Scientist: How does a small protein grip a site where exposed tryptophan, leucine and proline side chains lie among charged ones? Our target is a transcriptional regulator, or possibly one domain of it.

The target sequence is: MSAVDELFVAFRDYLLSRSDPTLQHFIQGFAWSMTERVLAPHDLPVLAYLGALDRPGNGAEGALFERLTNAADMLHWAQTYSITDFGGDFLQRYGWVELFGTRGHFASEEMAGGFLLLGPKVHYPDHHHTAEEIYIPLIDGSLWSKDGQPFLPRWSGEIIHHPSNIRHAMRTEDEPLVALYLWRGGPLAQKSIISGSMQ

The starting minibinder is: MNDYSEDNIRVIGAPEDERQNLTIRIYREEDDKLIGKFKHQNITLDQVRARALVILKALADAPDVFYAVIEPSKR

Colleague: It has to cover the greasy surface without stranding the charges. Every structure and binding verdict here is computed, not measured. The site centers on target residues 149 to 158, with Arg18, Asp20 and Glu61 nearby. The binder meets it with its third strand, the following loop and a helix.

Scientist: The first mutant has alanine in place of Ile35, whose backbone hydrogen-bonds to target Gln149, and leucine in place of Ile55, a helix residue against target Leu152, Pro153 and Trp155. What happens?

Colleague: Predicted binding is much weaker, with no reliable placement of the binder. Leucine branches differently from isoleucine, so shape may matter at 55, though either change could be responsible.

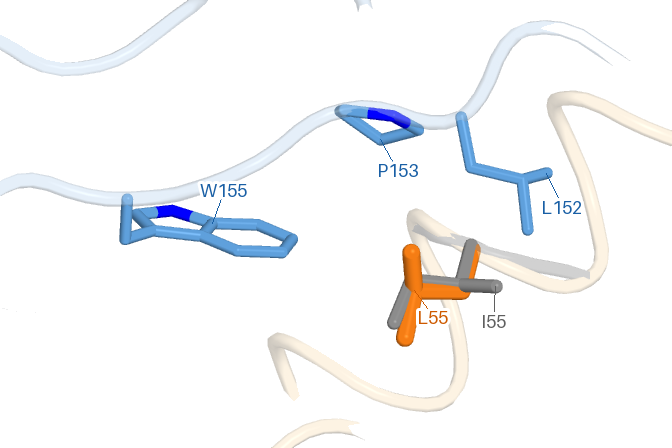
Leucine in place of Ile55, overlaid on the parent's pose near Leu152, Pro153 and Trp155, with old side chains gray, new ones orange and target residues blue. In every panel, a dashed line is a polar contact in that particular model; the text goes by what most predictions agree on, which may be fewer bonds.

Scientist: What about arginine in place of Gln41, which hydrogen-bonds to target Arg18 from the loop, and glutamine in place of Arg75, which grazes target Pro21?

Colleague: Predicted binding is improved, and this becomes the parent sequence. Arg41 forms a salt bridge with target Glu61 and lies against Arg18, while binder His40 gains contact with Trp155. Gln75 has no lasting partner. The nearby acid plausibly offsets the repulsion between the arginines.

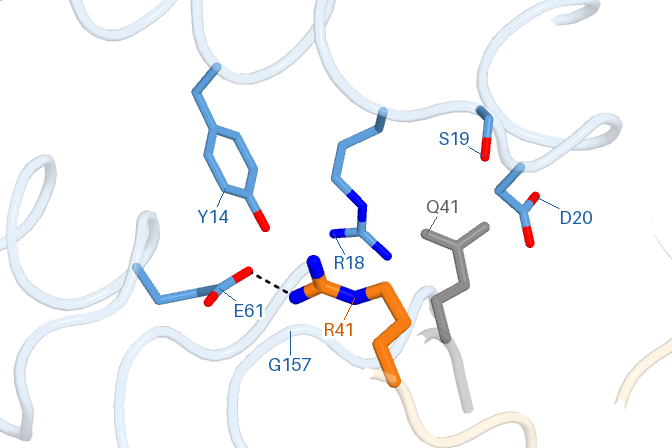
Arginine in place of Gln41, with target Arg18 and Glu61.

Scientist: Now take glutamine in place of Lys39, which pairs with target Asp20, and phenylalanine in place of His40, which rests on Trp155 and Glu158. Away from the interface, add aspartate in place of Asn21 and serine in place of Glu30.

Colleague: Predicted binding is essentially unchanged, so the parent stays. Phe40 keeps the histidine's partners, and binder Lys37 gains a backbone hydrogen bond to target Arg154. The salt bridge at 39 is gone, so it is either dispensable or compensated.

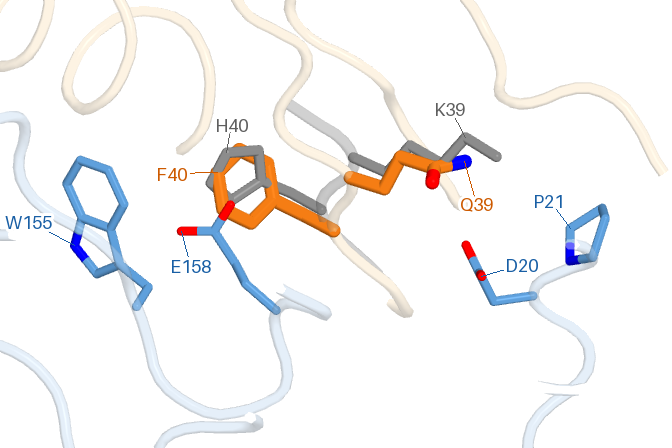
Phenylalanine in place of His40 and glutamine in place of Lys39, with target Asp20, Trp155 and Glu158.

Scientist: On the helix, Arg51 lies on target Trp155, and Ile55 on Pro153 and Trp155. Suppose we have glutamate in place of Arg51 and alanine in place of Ile55?

Colleague: That is expected to reduce affinity sharply, and no dependable pose emerges. Arginine can lay its long, cationic side chain over an aromatic ring, and isoleucine supplies nonpolar bulk. Losing both probably uncovers the tryptophan.

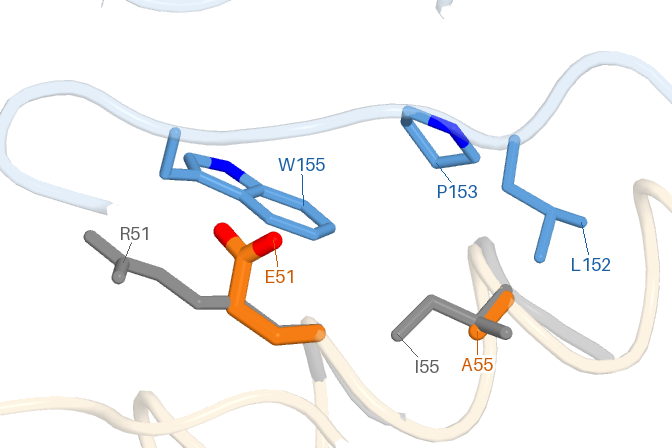
Glutamate in place of Arg51 and alanine in place of Ile55, overlaid on the parent's pose near target Pro153 and Trp155.

Scientist: And lysine in place of Arg41, the partner of target Glu61 and Arg18, with valine in place of Ala58, which skims target residues 151 to 153?

Colleague: It is predicted to bind far worse. Lys41 hydrogen-bonds to target Ser19 instead, Val58 presses on Pro153, and binder His40 loses Trp155. Valine may crowd the helix, but the lost salt bridge could also contribute.

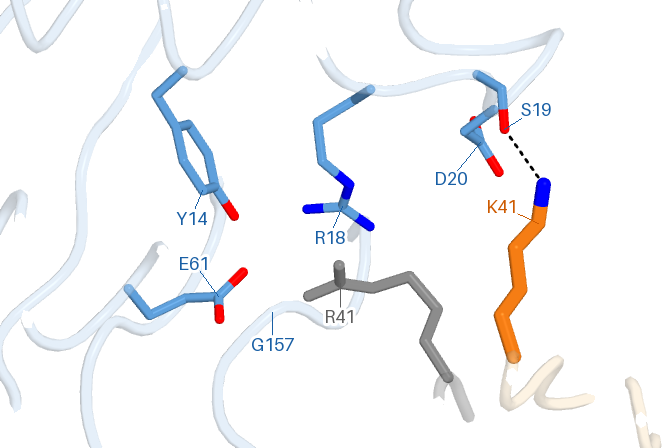
Lysine in place of Arg41, with target Arg18, Ser19 and Glu61.

Scientist: In the strand, Phe38 covers target Leu152 and Arg154, and His40 covers Trp155 and Glu158. How about arginine in place of Phe38 and glutamate in place of His40?

Colleague: Predicted binding is greatly reduced, and the pose is uncertain. Two rings are gone, and each new charge would probably face a like charge, on Arg154 and Glu158 respectively.

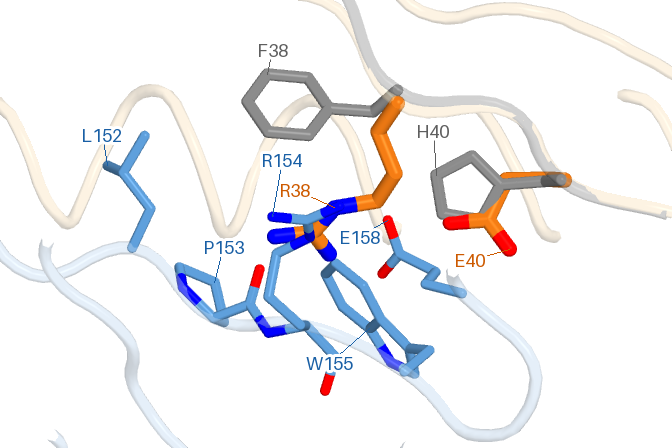
Arginine in place of Phe38 and glutamate in place of His40, overlaid on the parent's pose near target Arg154, Trp155 and Glu158.

Scientist: What if glutamate in place of Arg51, over target Trp155, comes with serine in place of Ala58, beside Pro153?

Colleague: This is expected to be a much weaker binder, with no settled pose. Both mutants carrying Glu51 fare badly, suggesting that an acid suits the tryptophan poorly, though neither isolates it.

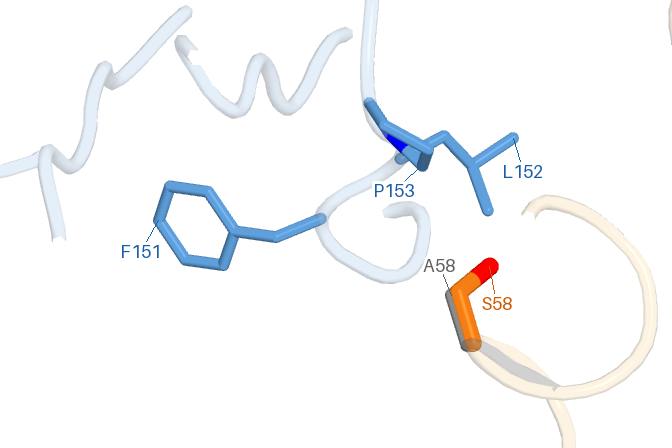
Serine in place of Ala58, overlaid on the parent's pose near target Phe151, Leu152 and Pro153.

Scientist: Next comes glutamine in place of Lys39, alanine in place of Ile55, asparagine in place of Ala58 and valine in place of Leu59. Lys39 pairs with target Asp20, while the others line the stretch from Pro150 to Trp155.

Colleague: Predicted binding is far weaker, without a trustworthy arrangement. Gln39 is tolerated in an earlier mutant, so suspicion falls on the helix, whose face becomes less bulky and more polar.

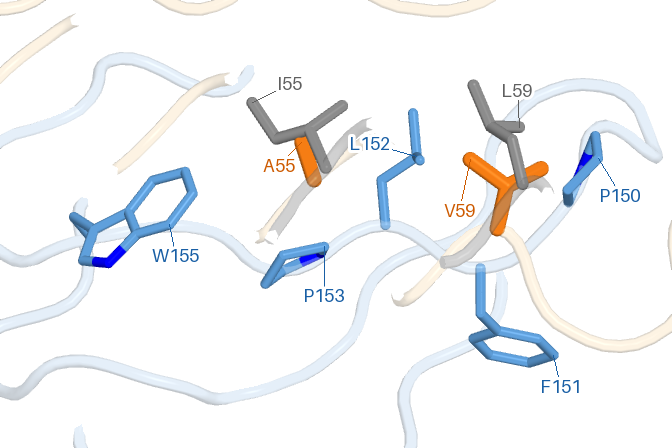
Valine in place of Leu59 and alanine in place of Ile55, with target Pro150, Leu152, Pro153 and Trp155.

Scientist: Consider histidine in place of Phe38, on target Leu152 and Arg154, and proline in place of Val65, which has no regular contact.

Colleague: Predicted binding stays about level, and the parent is retained. His38 keeps those contacts and hydrogen-bonds to Arg154 and Glu158. Binder Lys37 gains its backbone bond, and Ala58 takes over from Val54 against target Pro153. A polar ring apparently fits here.

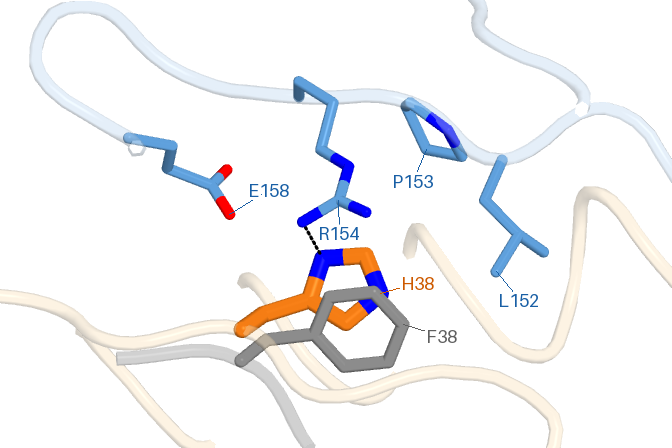
Histidine in place of Phe38, with target Leu152, Arg154 and Glu158.

Scientist: Another has glutamate in place of Lys39, glutamine in place of Arg51, valine in place of Ile55 and lysine in place of Leu59. The old residues meet target Asp20, Trp155, Pro153 and Leu152, among others.

Colleague: It is predicted to bind much worse, and its position is unresolved. An acid would face Asp20 and a charge would land on nonpolar surface, so there are several plausible causes.

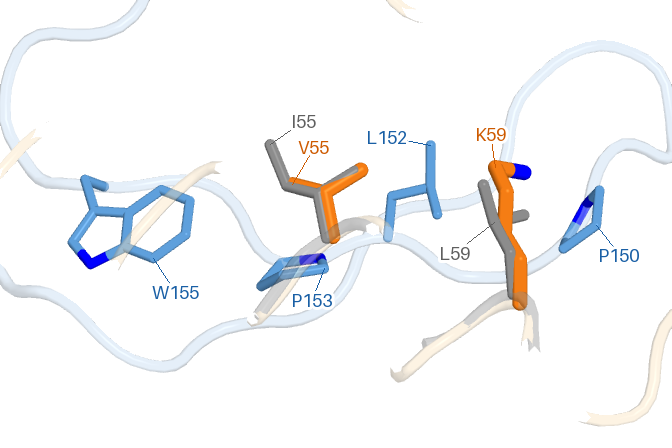
Lysine in place of Leu59 and valine in place of Ile55, overlaid on the parent's pose near target Pro150, Leu152, Pro153 and Trp155.

Scientist: Take phenylalanine in place of His40, on target Trp155 and Glu158. Add leucine in place of Ile35, serine in place of Gly36 and tyrosine in place of Phe66, none of which holds a steady contact in this parent.

Colleague: Together they are expected to enhance affinity, giving a new parent sequence. Leu35 rests on target Gln149, while Ser36 and the Lys37 backbone hydrogen-bond to Arg154. Phe40 keeps the same partners, and Tyr66 stays clear. A better anchored strand may explain it, but no single change earns the credit.

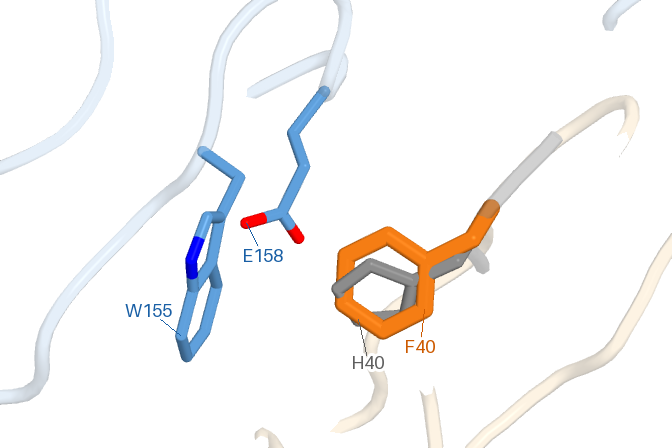
Phenylalanine in place of His40, with target Trp155 and Glu158.

Scientist: Then glutamate in place of Lys37, whose backbone bonds to target Arg154, and histidine in place of Phe38, on Leu152 and Arg154?

Colleague: Predicted binding is stronger, and both changes enter the parent sequence. Glu37 keeps the backbone bond, and His38 touches and hydrogen-bonds to Arg154 and Glu158, though Ser36 loses its bond. His38 brings no net gain earlier, so the new context may matter, or the negative charge near Arg154, although no salt bridge appears.

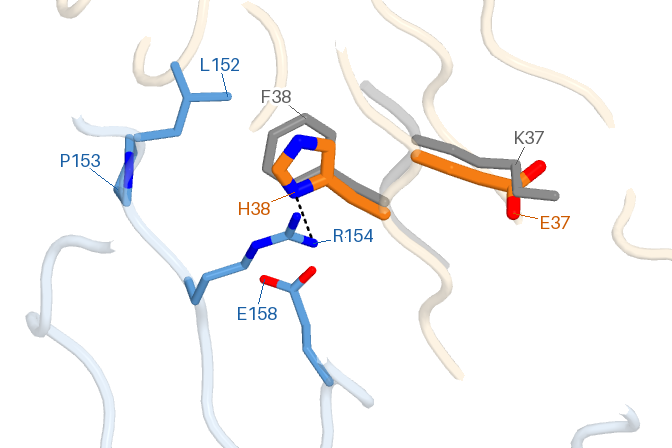
Histidine in place of Phe38 and glutamate in place of Lys37, with target Arg154 and Glu158.

Scientist: Leu35 now touches target Gln149 and Leu152, and Leu59 touches Pro150 and Leu152. What of phenylalanine in place of Leu35 and asparagine in place of Leu59?

Colleague: Predicted binding is markedly reduced. Phe35 lies on Gln149 and Pro150, and Asn59 only brushes its partners. Leu152 loses cover from both sides, which is probably costly.

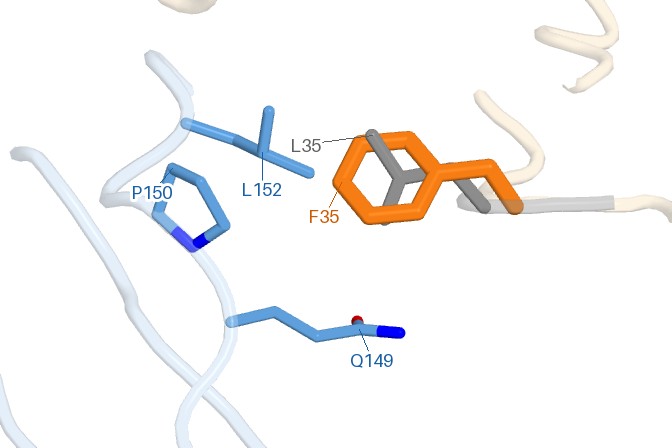
Phenylalanine in place of Leu35, with target Gln149, Pro150 and Leu152.

Scientist: And alanine in place of Leu35, by target Gln149 and Leu152, with alanine in place of Arg51, on Trp155?

Colleague: Expect a far weaker binder. Ala35 scarcely reaches Gln149, and binder Phe40 loses Glu158. Ala51 still touches Trp155, but a methyl group presumably buries much less of it.

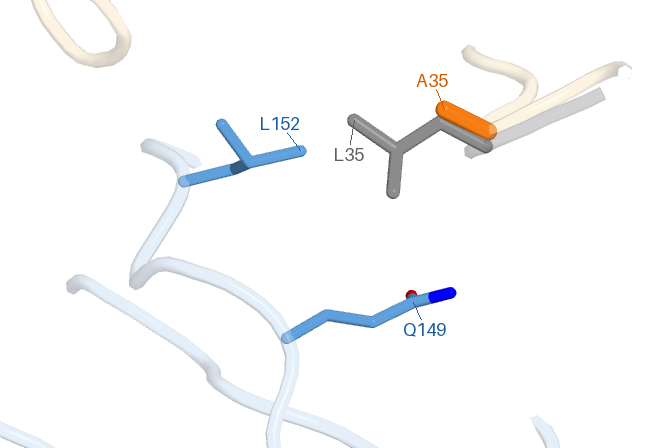
Alanine in place of Leu35, with target Gln149 and Leu152.

Scientist: Suppose we have tyrosine in place of Arg51, on target Trp155, and tyrosine in place of Leu59, on Pro150 and Leu152?

Colleague: That mutant is predicted to bind far worse. Both tyrosines keep those partners, although binder Leu35 loses Gln149. The contacts don't really explain so large a drop.

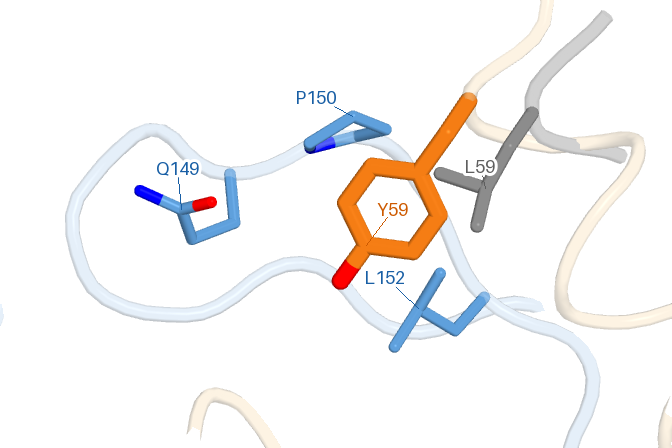
Tyrosine in place of Leu59, with target Gln149, Pro150 and Leu152.

Scientist: Now aspartate in place of His38, leucine in place of Arg41, asparagine in place of Arg51 and leucine in place of Ile55. These positions hold target Arg154 and Glu158, Arg18 and Glu61, and Pro153 and Trp155.

Colleague: Predicted binding is much weaker, and the binder sits differently. Leu41 meets target Thr22 and Ile159, Asp38 grazes Gln149, and Asn51 and Leu55 shift toward Leu152. Probably too many anchors vanish together.

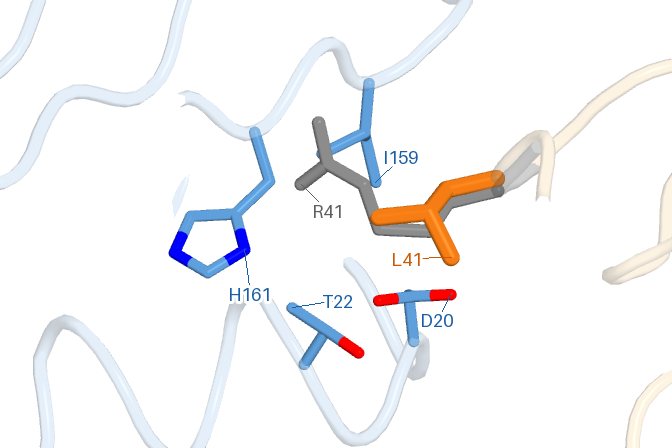
Leucine in place of Arg41, with the old binder overlaid on the new pose near target Thr22 and Ile159.

Scientist: How about lysine in place of Arg41, between target Arg18 and Glu61, with glutamate in place of Ala62, which just reaches Pro150?

Colleague: Predicted binding is about the same, and the parent stands. Lys41 only skims target Ser19, while Glu62 settles on Pro150. So the Glu61 salt bridge seems expendable here, or compensated. That casts more suspicion on Val58 in the earlier lysine mutant, though the parents differ.

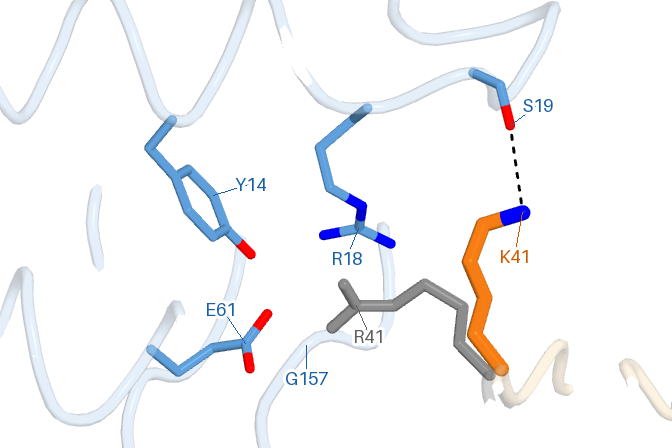
Lysine in place of Arg41, with target Arg18, Ser19 and Glu61.

Scientist: And tyrosine in place of His38, which bonds to target Arg154 and Glu158, with glutamate in place of Arg41, beside Arg18 and Glu61?

Colleague: This is expected to reduce affinity greatly. Glu41 pairs with Arg18, Tyr38 bonds to the target's Pro153 backbone and reaches Trp155, and Ser36 regains Arg154. However, binder Lys39 loses Asp20, and Ile55 loses Pro153. The new contacts may come at the expense of overall fit.

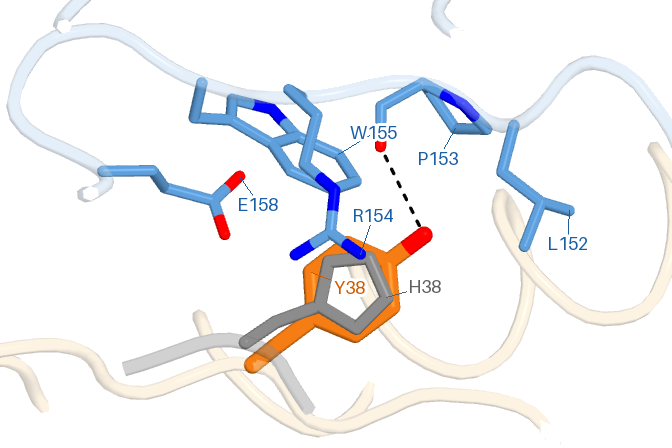
Tyrosine in place of His38, with target Pro153, Arg154, Trp155 and Glu158.

Scientist: Which design comes out best overall?

Colleague: The parent sequence carrying Leu35, Ser36, Glu37, His38, Phe40, Arg41, Tyr66 and Gln75. It is predicted to bind far better than the start, with a confidently modelled interface.

Its sequence is: MNDYSEDNIRVIGAPEDERQNLTIRIYREEDDKLLSEHKFRNITLDQVRARALVILKALADAPDVYYAVIEPSKQ

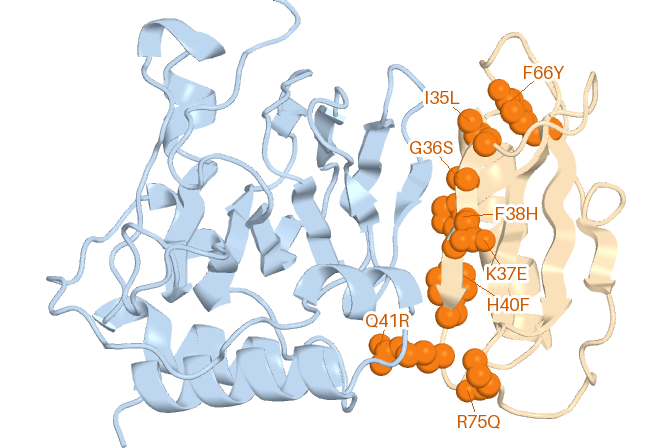
The final complex, with the target pale blue, the binder pale orange and side chains that differ from the start as orange spheres.

Scientist: So what does this target want?

Colleague: The predictions favor a helix with Arg51, Val54, Ile55 and Leu59 covering the target's Trp155, Pro153, Leu152 and Pro150, and a small alanine at 58. On the strand, they favor leucine at 35, a backbone bond from 37 to target Arg154, histidine at 38 bridging Arg154 and Glu158, and a ring at 40 against Trp155. Lys39 and Arg41 pair with target Asp20 and Glu61, though each seems replaceable in some settings. Since the changes always come in groups, individual roles remain inferences. The predictions argue against shrinking, enlarging or adding polarity to the helix's nonpolar face, an acid at 51, and charged side chains in place of the strand's rings.